# An antibody Fv against a Rhodocyclales FAD/FMN-containing dehydrogenase

The binder covered a mostly helical, hydrophobic surface of a Rhodocyclales FAD/FMN-containing dehydrogenase. The patch ran from a helix near the N-terminus, across a short loop, to a central helical stretch, with arginines along its edges. All structures and outcomes here came from a prediction model, and real binding may differ.

Target sequence, possibly one domain of the enzyme: MKPIVDLRRKLASASVALLLGTASALPLTAGAEPLAPGTALPALLLEDQNGKPVQIDAETRIVIFSAGMAASDLVKEVLRGEPAGTLERLHAVYLSDISAMPALITRMIALPKLRELPFPIGLGREAAQLADLPRQTDAATVLHLQDGKLTAVDYAKDAAQLRQAIGLQ

Starting Fv: VH: QVQLVQSGAEVKKPGASVKVSCKASGYTLSRTFIGWFRQAPGQGLEWIGDIALQYKDLNYNEIFKGKATMTADTSTNTAYMELSSLRSEDTAVYYCSRIGRTFNFEYWGQGTLVTVSS VL: DIQMTQRPDSLSASVGDRVTMSCKSSQSIPEGFFGTKALTWYQQKPGQPPKLLIYWADNQASGVPDRFSGSGSGTDFTFTISSLQPEDIATYYCQNDWSPIETFGQGTKVEIK

A model of the two together, with the target as the first chain:
């Protein structure tokens, strides 16, 4: 079966035209160790779907991270159910690795759909940008920070787990 | 059938500007995504940028930022590309192209020759 | 961005010959999320706009004759005309849709002997 039929169905979905590649789940770092508690996160300066900067600063307490369609859909479902400004209230930043998508598809389909969302998503468009972040298949990653340093890592596979990890009911 | 009709050939002096139009018509999806390309005489194709007509989202090849300006009129499904500060090396055929159902630049305008000479 | 290099720059062949040409990218063009290799082939006849022949490396566009095919992966892609016809006199271009900057090969000109 040609992948063109699958692509049209996935991109026509109301959820998100995002990553499903499990191969991008491998942490490909140039000699870097896995992130451990007490470690400062790498400097990250990304743009959201509207071209606005997204960065982690000293006041950031939570980084929510998705690297595949299942994790991305989960995070978006939870955040769409919350009032505007929930990320700011939580001192949270949401990052998504979409580097396994052709850049033309990103410009043509993915970005327009993401702009319909009422919250910013820091986008990793190239593989190296978010390669160091820990990930598990079909799970959202939640990084807990204090003063720019990692204190804990949680993985969430459903809405209840994600809500608990980020301090929602 | 999908058609892209471009404005006619232009002859310009160095330092002038030119605005090329591209009207999309025929059976179309609810959203239109237009790319702009150029081809100098005897040369290959070069991507200038693209625009999503509905949202007027703009993406430029870095080498054309400040040189090319893309705009659109969604009521007439028409895209425009303006080049400023023309030089002789801007002499080329300029193409518009529309994304097809395969998510590739499938439909092409007939081209607009822009000649820049002193 | 990714540079595309085509070989040969030109070739001359007889009607009925099998013709092949290559397109090499400076960086890998992977299958990515959808299993699609974002590499496109166009035909351009003199005085005409490009015509899409092959998308995602190996899929024929609608209405394209069966003699045109594409293959390859990673950095190495091949375009083949299984039996050259007189109307196939053209320049053939590959295009990268993977990277943020759309880039084309310099073209392979095909002529009849």
């Amino acid at each position: 079966m040609k992948p063109i039929v699958d692509l049209r169905r996935k991109l026509a979905s109301a959820s998100v035209a995002l990553l499903l590649g499990t191969a991008s789940a491998l942490p490909l770092t140039a000699g870097a160790e896995p992130l451990a508690p007490g470690t400062a996160l790498p400097a990250l300066l990304l743009e959201d779907q509207n071209g606005k900067p997204v960065q982690i600063d000293a006041e950031t307490r939570i980084v929510i991270f998705s690297a595949g369609m299942a994790a991305s859909d989960l995070v978006k479902e939870v955040l769409r159910g919350e009032p505007a400004g929930t990320l700011e209230r939580l001192h949270a930043v949401y990052l998504s690795d979409i580097s396994a998508m052709p850049a033309l598809i990103t410009r043509m389909i993915a970005l327009p759909k993401l702009r319909e969302l009422p919250f910013p998503i820091g986008l990793g468009r190239e593989a190296a940008q978010l390669a160091d972040l820990p990930r598990q298949t079909d799970a959202a990653t939640v990084l807990h920070l204090q003063d720019g340093k990692l204190t804990a890592v949680d993985y969430a596979k459903d809405a209840a787990q994600l809500r608990q990890a980020i301090g929602l009911q | 059938q999908v058609q892209l009709v471009q404005s006619g050939a232009e002859v310009k002096k160095p330092g002038a500007s030119v605005k090329v139009s591209c009207k999309a018509s025929g059976y179309t999806l609810s959203r239109t995504f237009i790319g702009w390309f150029r081809q100098a005489p005897g040369q290959g194709l070069e991507w200038i940028g693209d625009i999503a007509l509905q949202y007027k989202d703009l993406n430029y090849n870095e080498i054309f930022k400040g040189k090319a300006t893309m705009t659109a009129d969604t009521s007439t499904n028409t895209a425009y590309m303006e080049l400023s500060s023309l030089r002789s090396e801007d002499t080329a055929v300029y193409y518009c192209s529309r994304i097809g159902r395969t998510f590739n630049f499938e439909y092409w305008g007939q081209g607009t020759l822009v000649t820049v000479s002193s | 961005d990714i540079q595309m290099t085509q070989r040969p720059d030109s070739l001359s062949a007889s009607v009925g010959d099998r013709v092949t040409m290559s397109c090499k990218s400076s960086q890998s063009i992977p299958e990515g999320f959808f299993g699609t290799k974002a590499l496109t082939w166009y035909q351009q006849k003199p005085g005409q706009p490009p015509k899409l022949l092959i998308y995602w490396a190996d899929n024929q566009a609608s209405g394209v004759p069966d003699r045109f095919s594409g293959s390859g992966s990673g950095t190495d892609f091949t375009f083949t005309i299984s039996s050259l016809q007189p109307e196939d006199i053209a320049t053939y271009y590959c295009q990268n849709d993977w990277s943020p900057i759309e880039t084309f090969g310099q073209g392979t000109k095909v002529e009849i002997k």

Binder residues carry HC (heavy chain) or LC (light chain), and unprefixed residues belong to the target. Numbering is sequential along each chain. Each step was compared with the parent sequence, the best design up to that point.

## CDR-L1 and CDR-H2

Step 1 combined HC D50E with LC G32R, F33P and F34P, and predicted binding was greatly reduced. The model could not place the variant with confidence. HC D50 had formed a salt bridge with R107, while LC F33 and F34 had covered hydrophobic residues including L7, M69 and M101. The prolines removed both aromatic rings and may have distorted the loop, including the backbone hydrogen bond from LC F33 to A100.

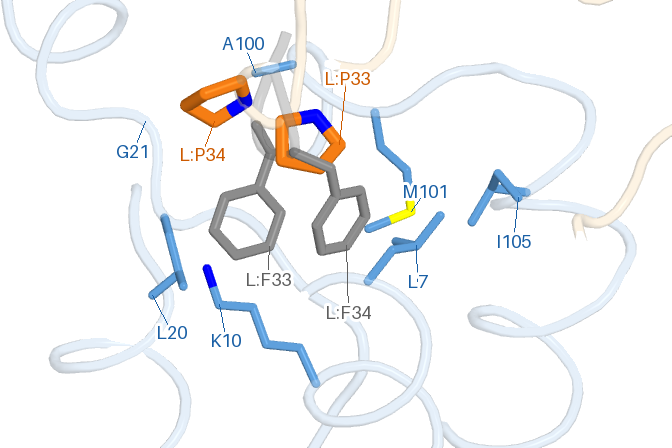
LC F33P and F34P overlaid on the parent pose near target L7, A100 and M101, with old side chains gray, new ones orange and target residues blue. Dashes in these pictures mark polar contacts in a single prediction; the text follows the consensus of the predictions, so the two can differ.

In step 2, LC F33W and T36L were predicted to improve binding. LC W33 kept the backbone bond to A100 and the contact with M69, left L18, and reached G68, I98 and M101. LC T36 had only grazed P102, whereas leucine lay against both P102 and L7. The larger nonpolar side chains probably filled this hydrophobic surface better. Both were carried forward in the new parent sequence.

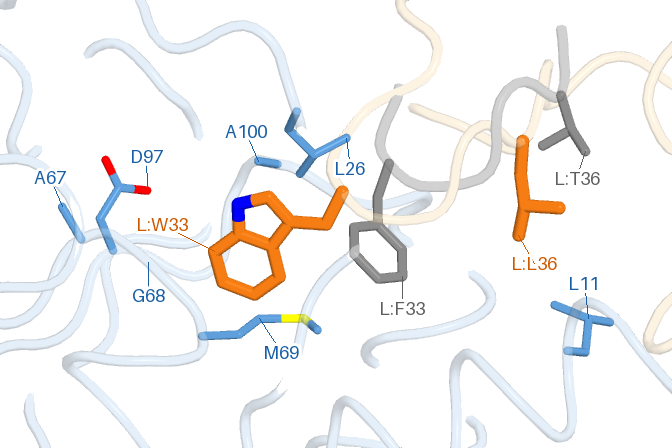
LC F33W and T36L near target G68, M69 and A100.

Step 3, HC Y55F with LC S99F, gave a variant expected to be a much weaker binder. Without its hydroxyl, HC F55 lost the hydrogen bond to E116, though it stayed on P112. LC S99 had lightly touched A103 and R107, and its replacement found no stable contact. The binder shifted, and the HC D57 salt bridge moved from R115 to R107.

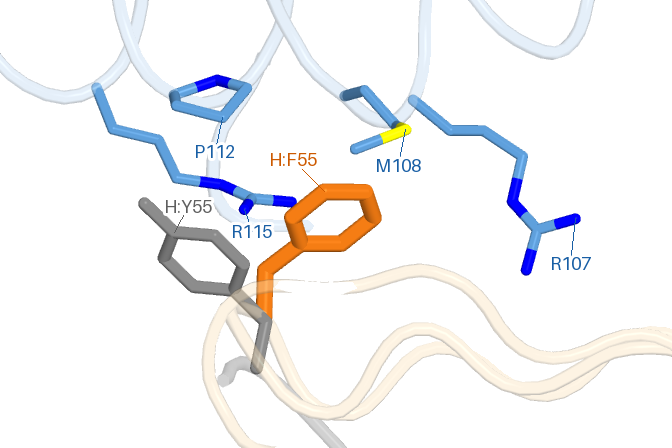
HC Y55F near target M108, P112 and R115, with the parent binder overlaid on the new pose.

LC F34I and A38P, in step 4, made the Fv less likely to bind, by the model. LC F34 had rested on A14, M69 and M101, but the shorter isoleucine only brushed L7. LC P38 still met P102, although LC L36 no longer did, and LC D97 lost its backbone bond to L104. Reduced hydrophobic coverage was a plausible cause.

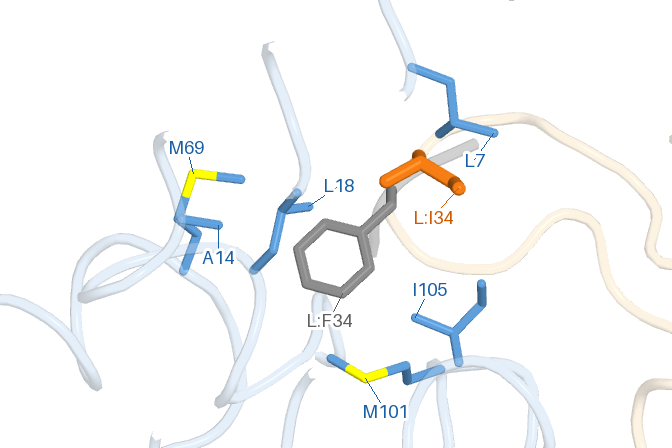
LC F34I near target L7, A14, M69 and M101.

## The CDR3 loops and the arginine edges

Step 5 introduced HC R101Q and T102M with LC W98F and S99V, and was predicted to impair binding severely. Glutamine removed a positive charge beside R8, and methionine added contacts with I4 and L7. However, LC F98 lacked the tryptophan's contacts with M101 and P102 and its backbone bond to A103, while LC V99 only skimmed A103. Packing around R107 also loosened. No single substitution could be blamed.

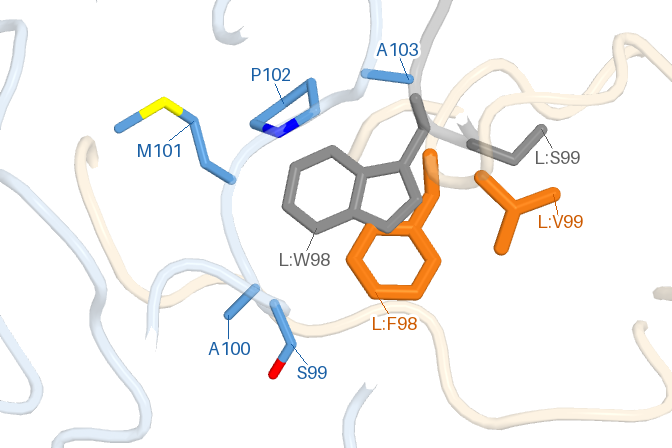
LC W98F and S99V beside target S99 through A103.

With HC D57Y and LC G32L in step 6, predicted binding was again sharply reduced, and no reliable pose emerged. Tyrosine could not replace the salt bridge between HC D57 and R115. LC G32 had hardly touched A100, but a leucine there may have restricted the loop.

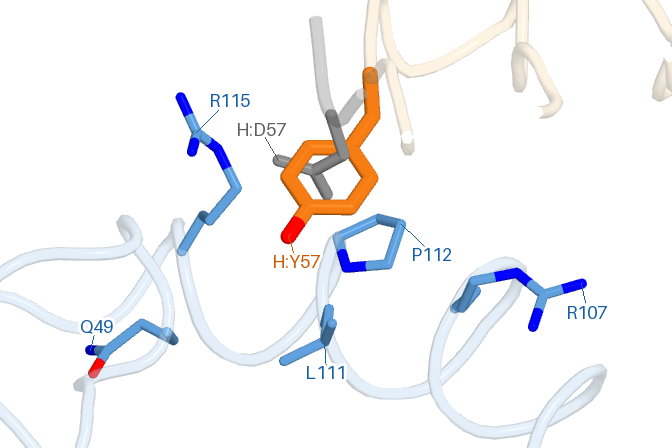
HC D57Y near target R107, P112 and R115.

Step 7 brought together HC A52F, I99V and R101E with LC G32S, and the result was expected to be a weaker binder. HC F52 turned a marginal contact with P112 into packing against M108 and P112. HC E101 replaced the like-charge pairing at R8 with a salt bridge, and HC V99 stayed on L104 and M108. LC S32 added little, while LC W33 lost G68 and its bond to A100, and LC F34 lost M101. The losses in CDR-L1 may have outweighed the heavy-chain gains.

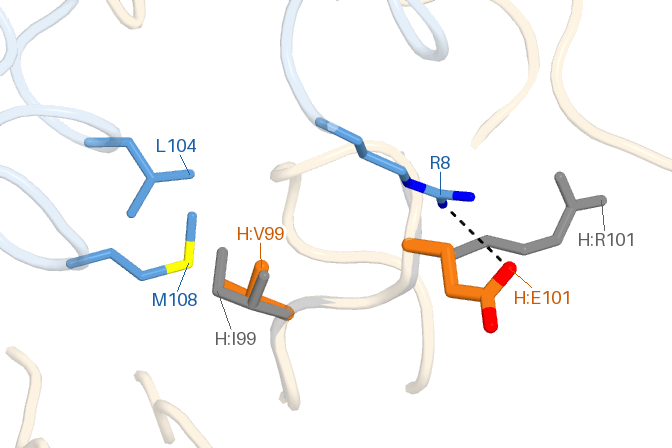
HC R101E and I99V near target R8, L104 and M108, with the parent binder overlaid on the new pose.

In step 8, HC Y55V with LC G32S, D97G and S99N left the Fv far less likely to bind, by the model. Its placement was uncertain. Valine could not reproduce the HC Y55 hydrogen bond to E116. LC D97 had been bonded, backbone to backbone, with A103 and L104, and a flexible glycine may have destabilized that arrangement.

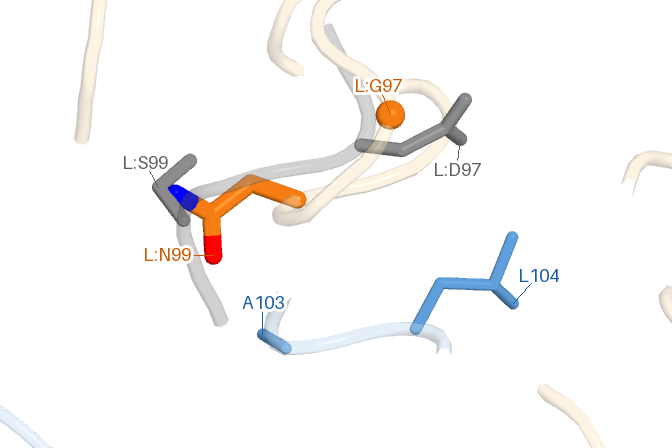
LC S99N and D97G overlaid on the parent pose near target A103 and L104.

The step 9 substitutions, HC D50W and LC P100Y, were predicted to impair binding heavily. No dependable pose was found. Tryptophan put a bulky neutral ring where HC D50 had paired with R107. LC P100 had touched E126 and made a backbone hydrogen bond to R107, so both substitutions plausibly disturbed the same arginine.

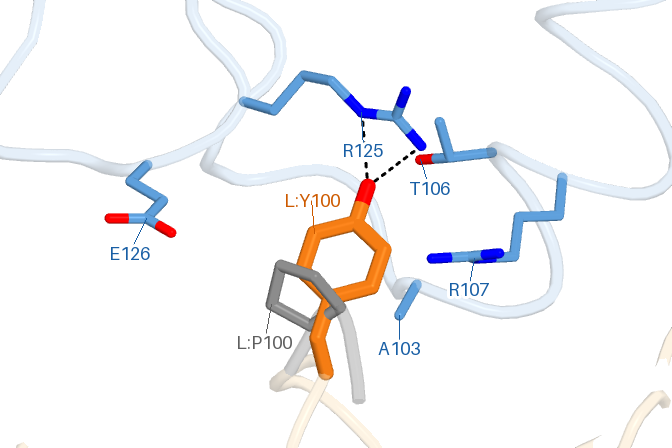
LC P100Y near target R107, R125 and E126.

## The flanks of the hydrophobic patch

Step 10 joined HC Y55G and N59H to LC L36P and S99V, and predicted binding was strongly reduced. HC G55 lost the tyrosine's hold on P112 and E116, and LC P36 left L7 and only grazed P102. HC H59 still met R107, and LC V99 remained marginal. The binder shifted, perhaps because both flanks had lost support.

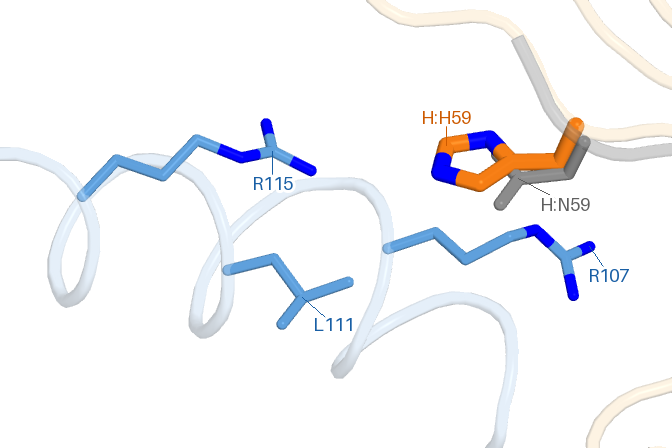
HC N59H near target R107, L111 and R115, with the parent binder overlaid on the new pose.

LC F34W and L36W, tested in step 11, were expected to make a weaker binder. LC W34 kept M69 and M101 and exchanged A14 for P102 and I105. LC W36 made no lasting contact where leucine had covered L7 and P102, and LC W56 also lost L7. Two more tryptophans may have been too bulky for this loop.

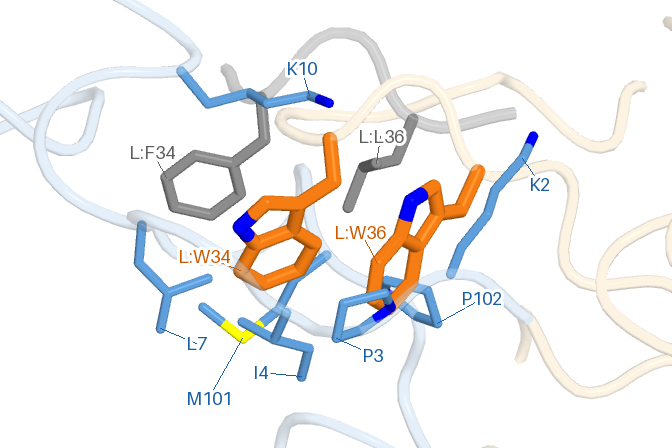
LC F34W and L36W near target L7, M101 and P102.

After step 12, HC D50Y with LC W33M, the Fv was much less likely to bind, by the model, which gave no trustworthy pose. Tyrosine removed the charge that had paired with R107. Methionine, although hydrophobic, lacked the broad ring that had spanned G68, M69, I98, A100 and M101.

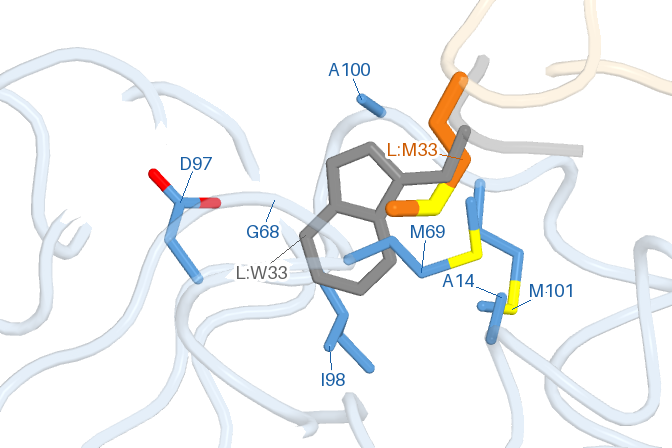
LC W33M near target G68, M69, I98, A100 and M101.

## CDR-H3, CDR-L3 and their neighbors

Step 13 combined HC A52F, R101E and T102N with LC W98L, and predicted binding was improved. HC F52 packed against M108, and HC N102 reached I4, where threonine had made no consistent contact. HC E101 removed the like charge beside R8 and made a backbone hydrogen bond to it, without a salt bridge. LC L98 kept only A100 of the tryptophan's partners, and LC W33 gained S72 but lost its bond to A100.

HC A52F and R101E had also appeared in step 7, so their effect apparently depended on the accompanying substitutions. The contacts did not fully explain the gain. All four substitutions entered the parent sequence.

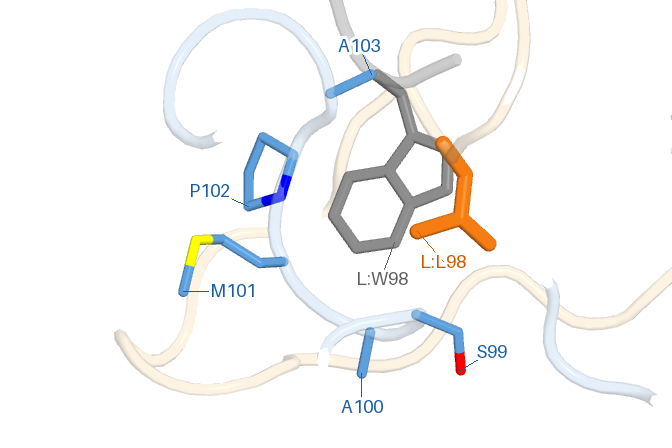
LC W98L beside target S99 through A103.

In step 14, HC F105Y with LC Y55M, D97E and P100F was predicted to impair binding. HC Y105 stayed on L104, and LC F100 traded E126 for T106, R107, L111 and R125. However, LC M55 barely reached I4, which the tyrosine had covered. LC E97 kept the backbone bond to A103 but lost the aspartate's packing and its hydrogen bond to L104. The added peripheral contacts apparently did not compensate, and the parent sequence was retained.

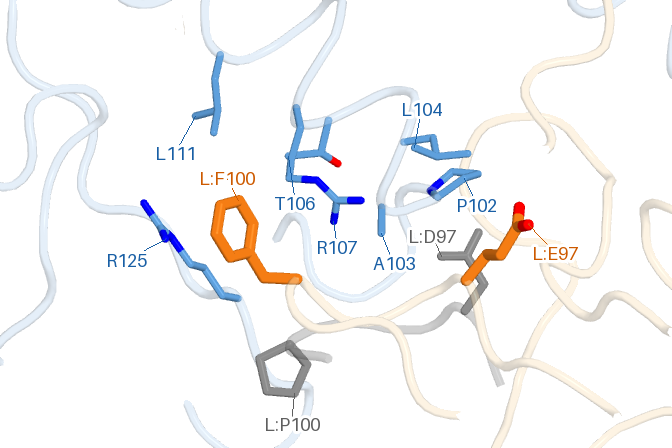
LC D97E and P100F near target A103, L104, R107 and R125.

## The complex and the target's preferences

The best design was that of step 13, carrying HC A52F, R101E and T102N with LC F33W, T36L and W98L. Its interface was modelled with confidence, and it was expected to be a much stronger binder than the starting Fv.

Final Fv: VH: QVQLVQSGAEVKKPGASVKVSCKASGYTLSRTFIGWFRQAPGQGLEWIGDIFLQYKDLNYNEIFKGKATMTADTSTNTAYMELSSLRSEDTAVYYCSRIGENFNFEYWGQGTLVTVSS VL: DIQMTQRPDSLSASVGDRVTMSCKSSQSIPEGWFGLKALTWYQQKPGQPPKLLIYWADNQASGVPDRFSGSGSGTDFTFTISSLQPEDIATYYCQNDLSPIETFGQGTKVEIK

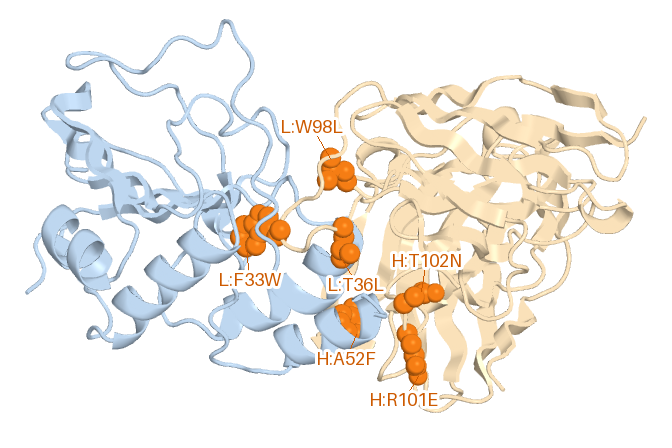
The final complex, with the target pale blue, the binder pale orange and side chains differing from the start as orange spheres.

No substitution was tested alone, so the preferences are inferences. The predictions favored a hydrophobic core, with HC F33, I99, F103 and F105 around L104 and M108, and LC Y55 and W56 on I4. In CDR-L1 they favored tryptophan at LC 33, phenylalanine at LC 34 and leucine at LC 36, together covering L7, M69 and M101. LC D97 tied CDR-L3 to the backbone of A103 and L104.

At the edges, the predictions favored acidic partners for the arginines: HC D50 and LC E102 for R107, and HC D57 for R115. Glutamate at HC 101 suited R8 in the final combination, though it did not guarantee a gain.

The substitutions to avoid, by the model, were new prolines in CDR-L1 and replacements of HC D50, HC Y55, LC G32 or LC S99. Every variant containing one had reduced predicted binding, including the variant with the conservative HC D50E.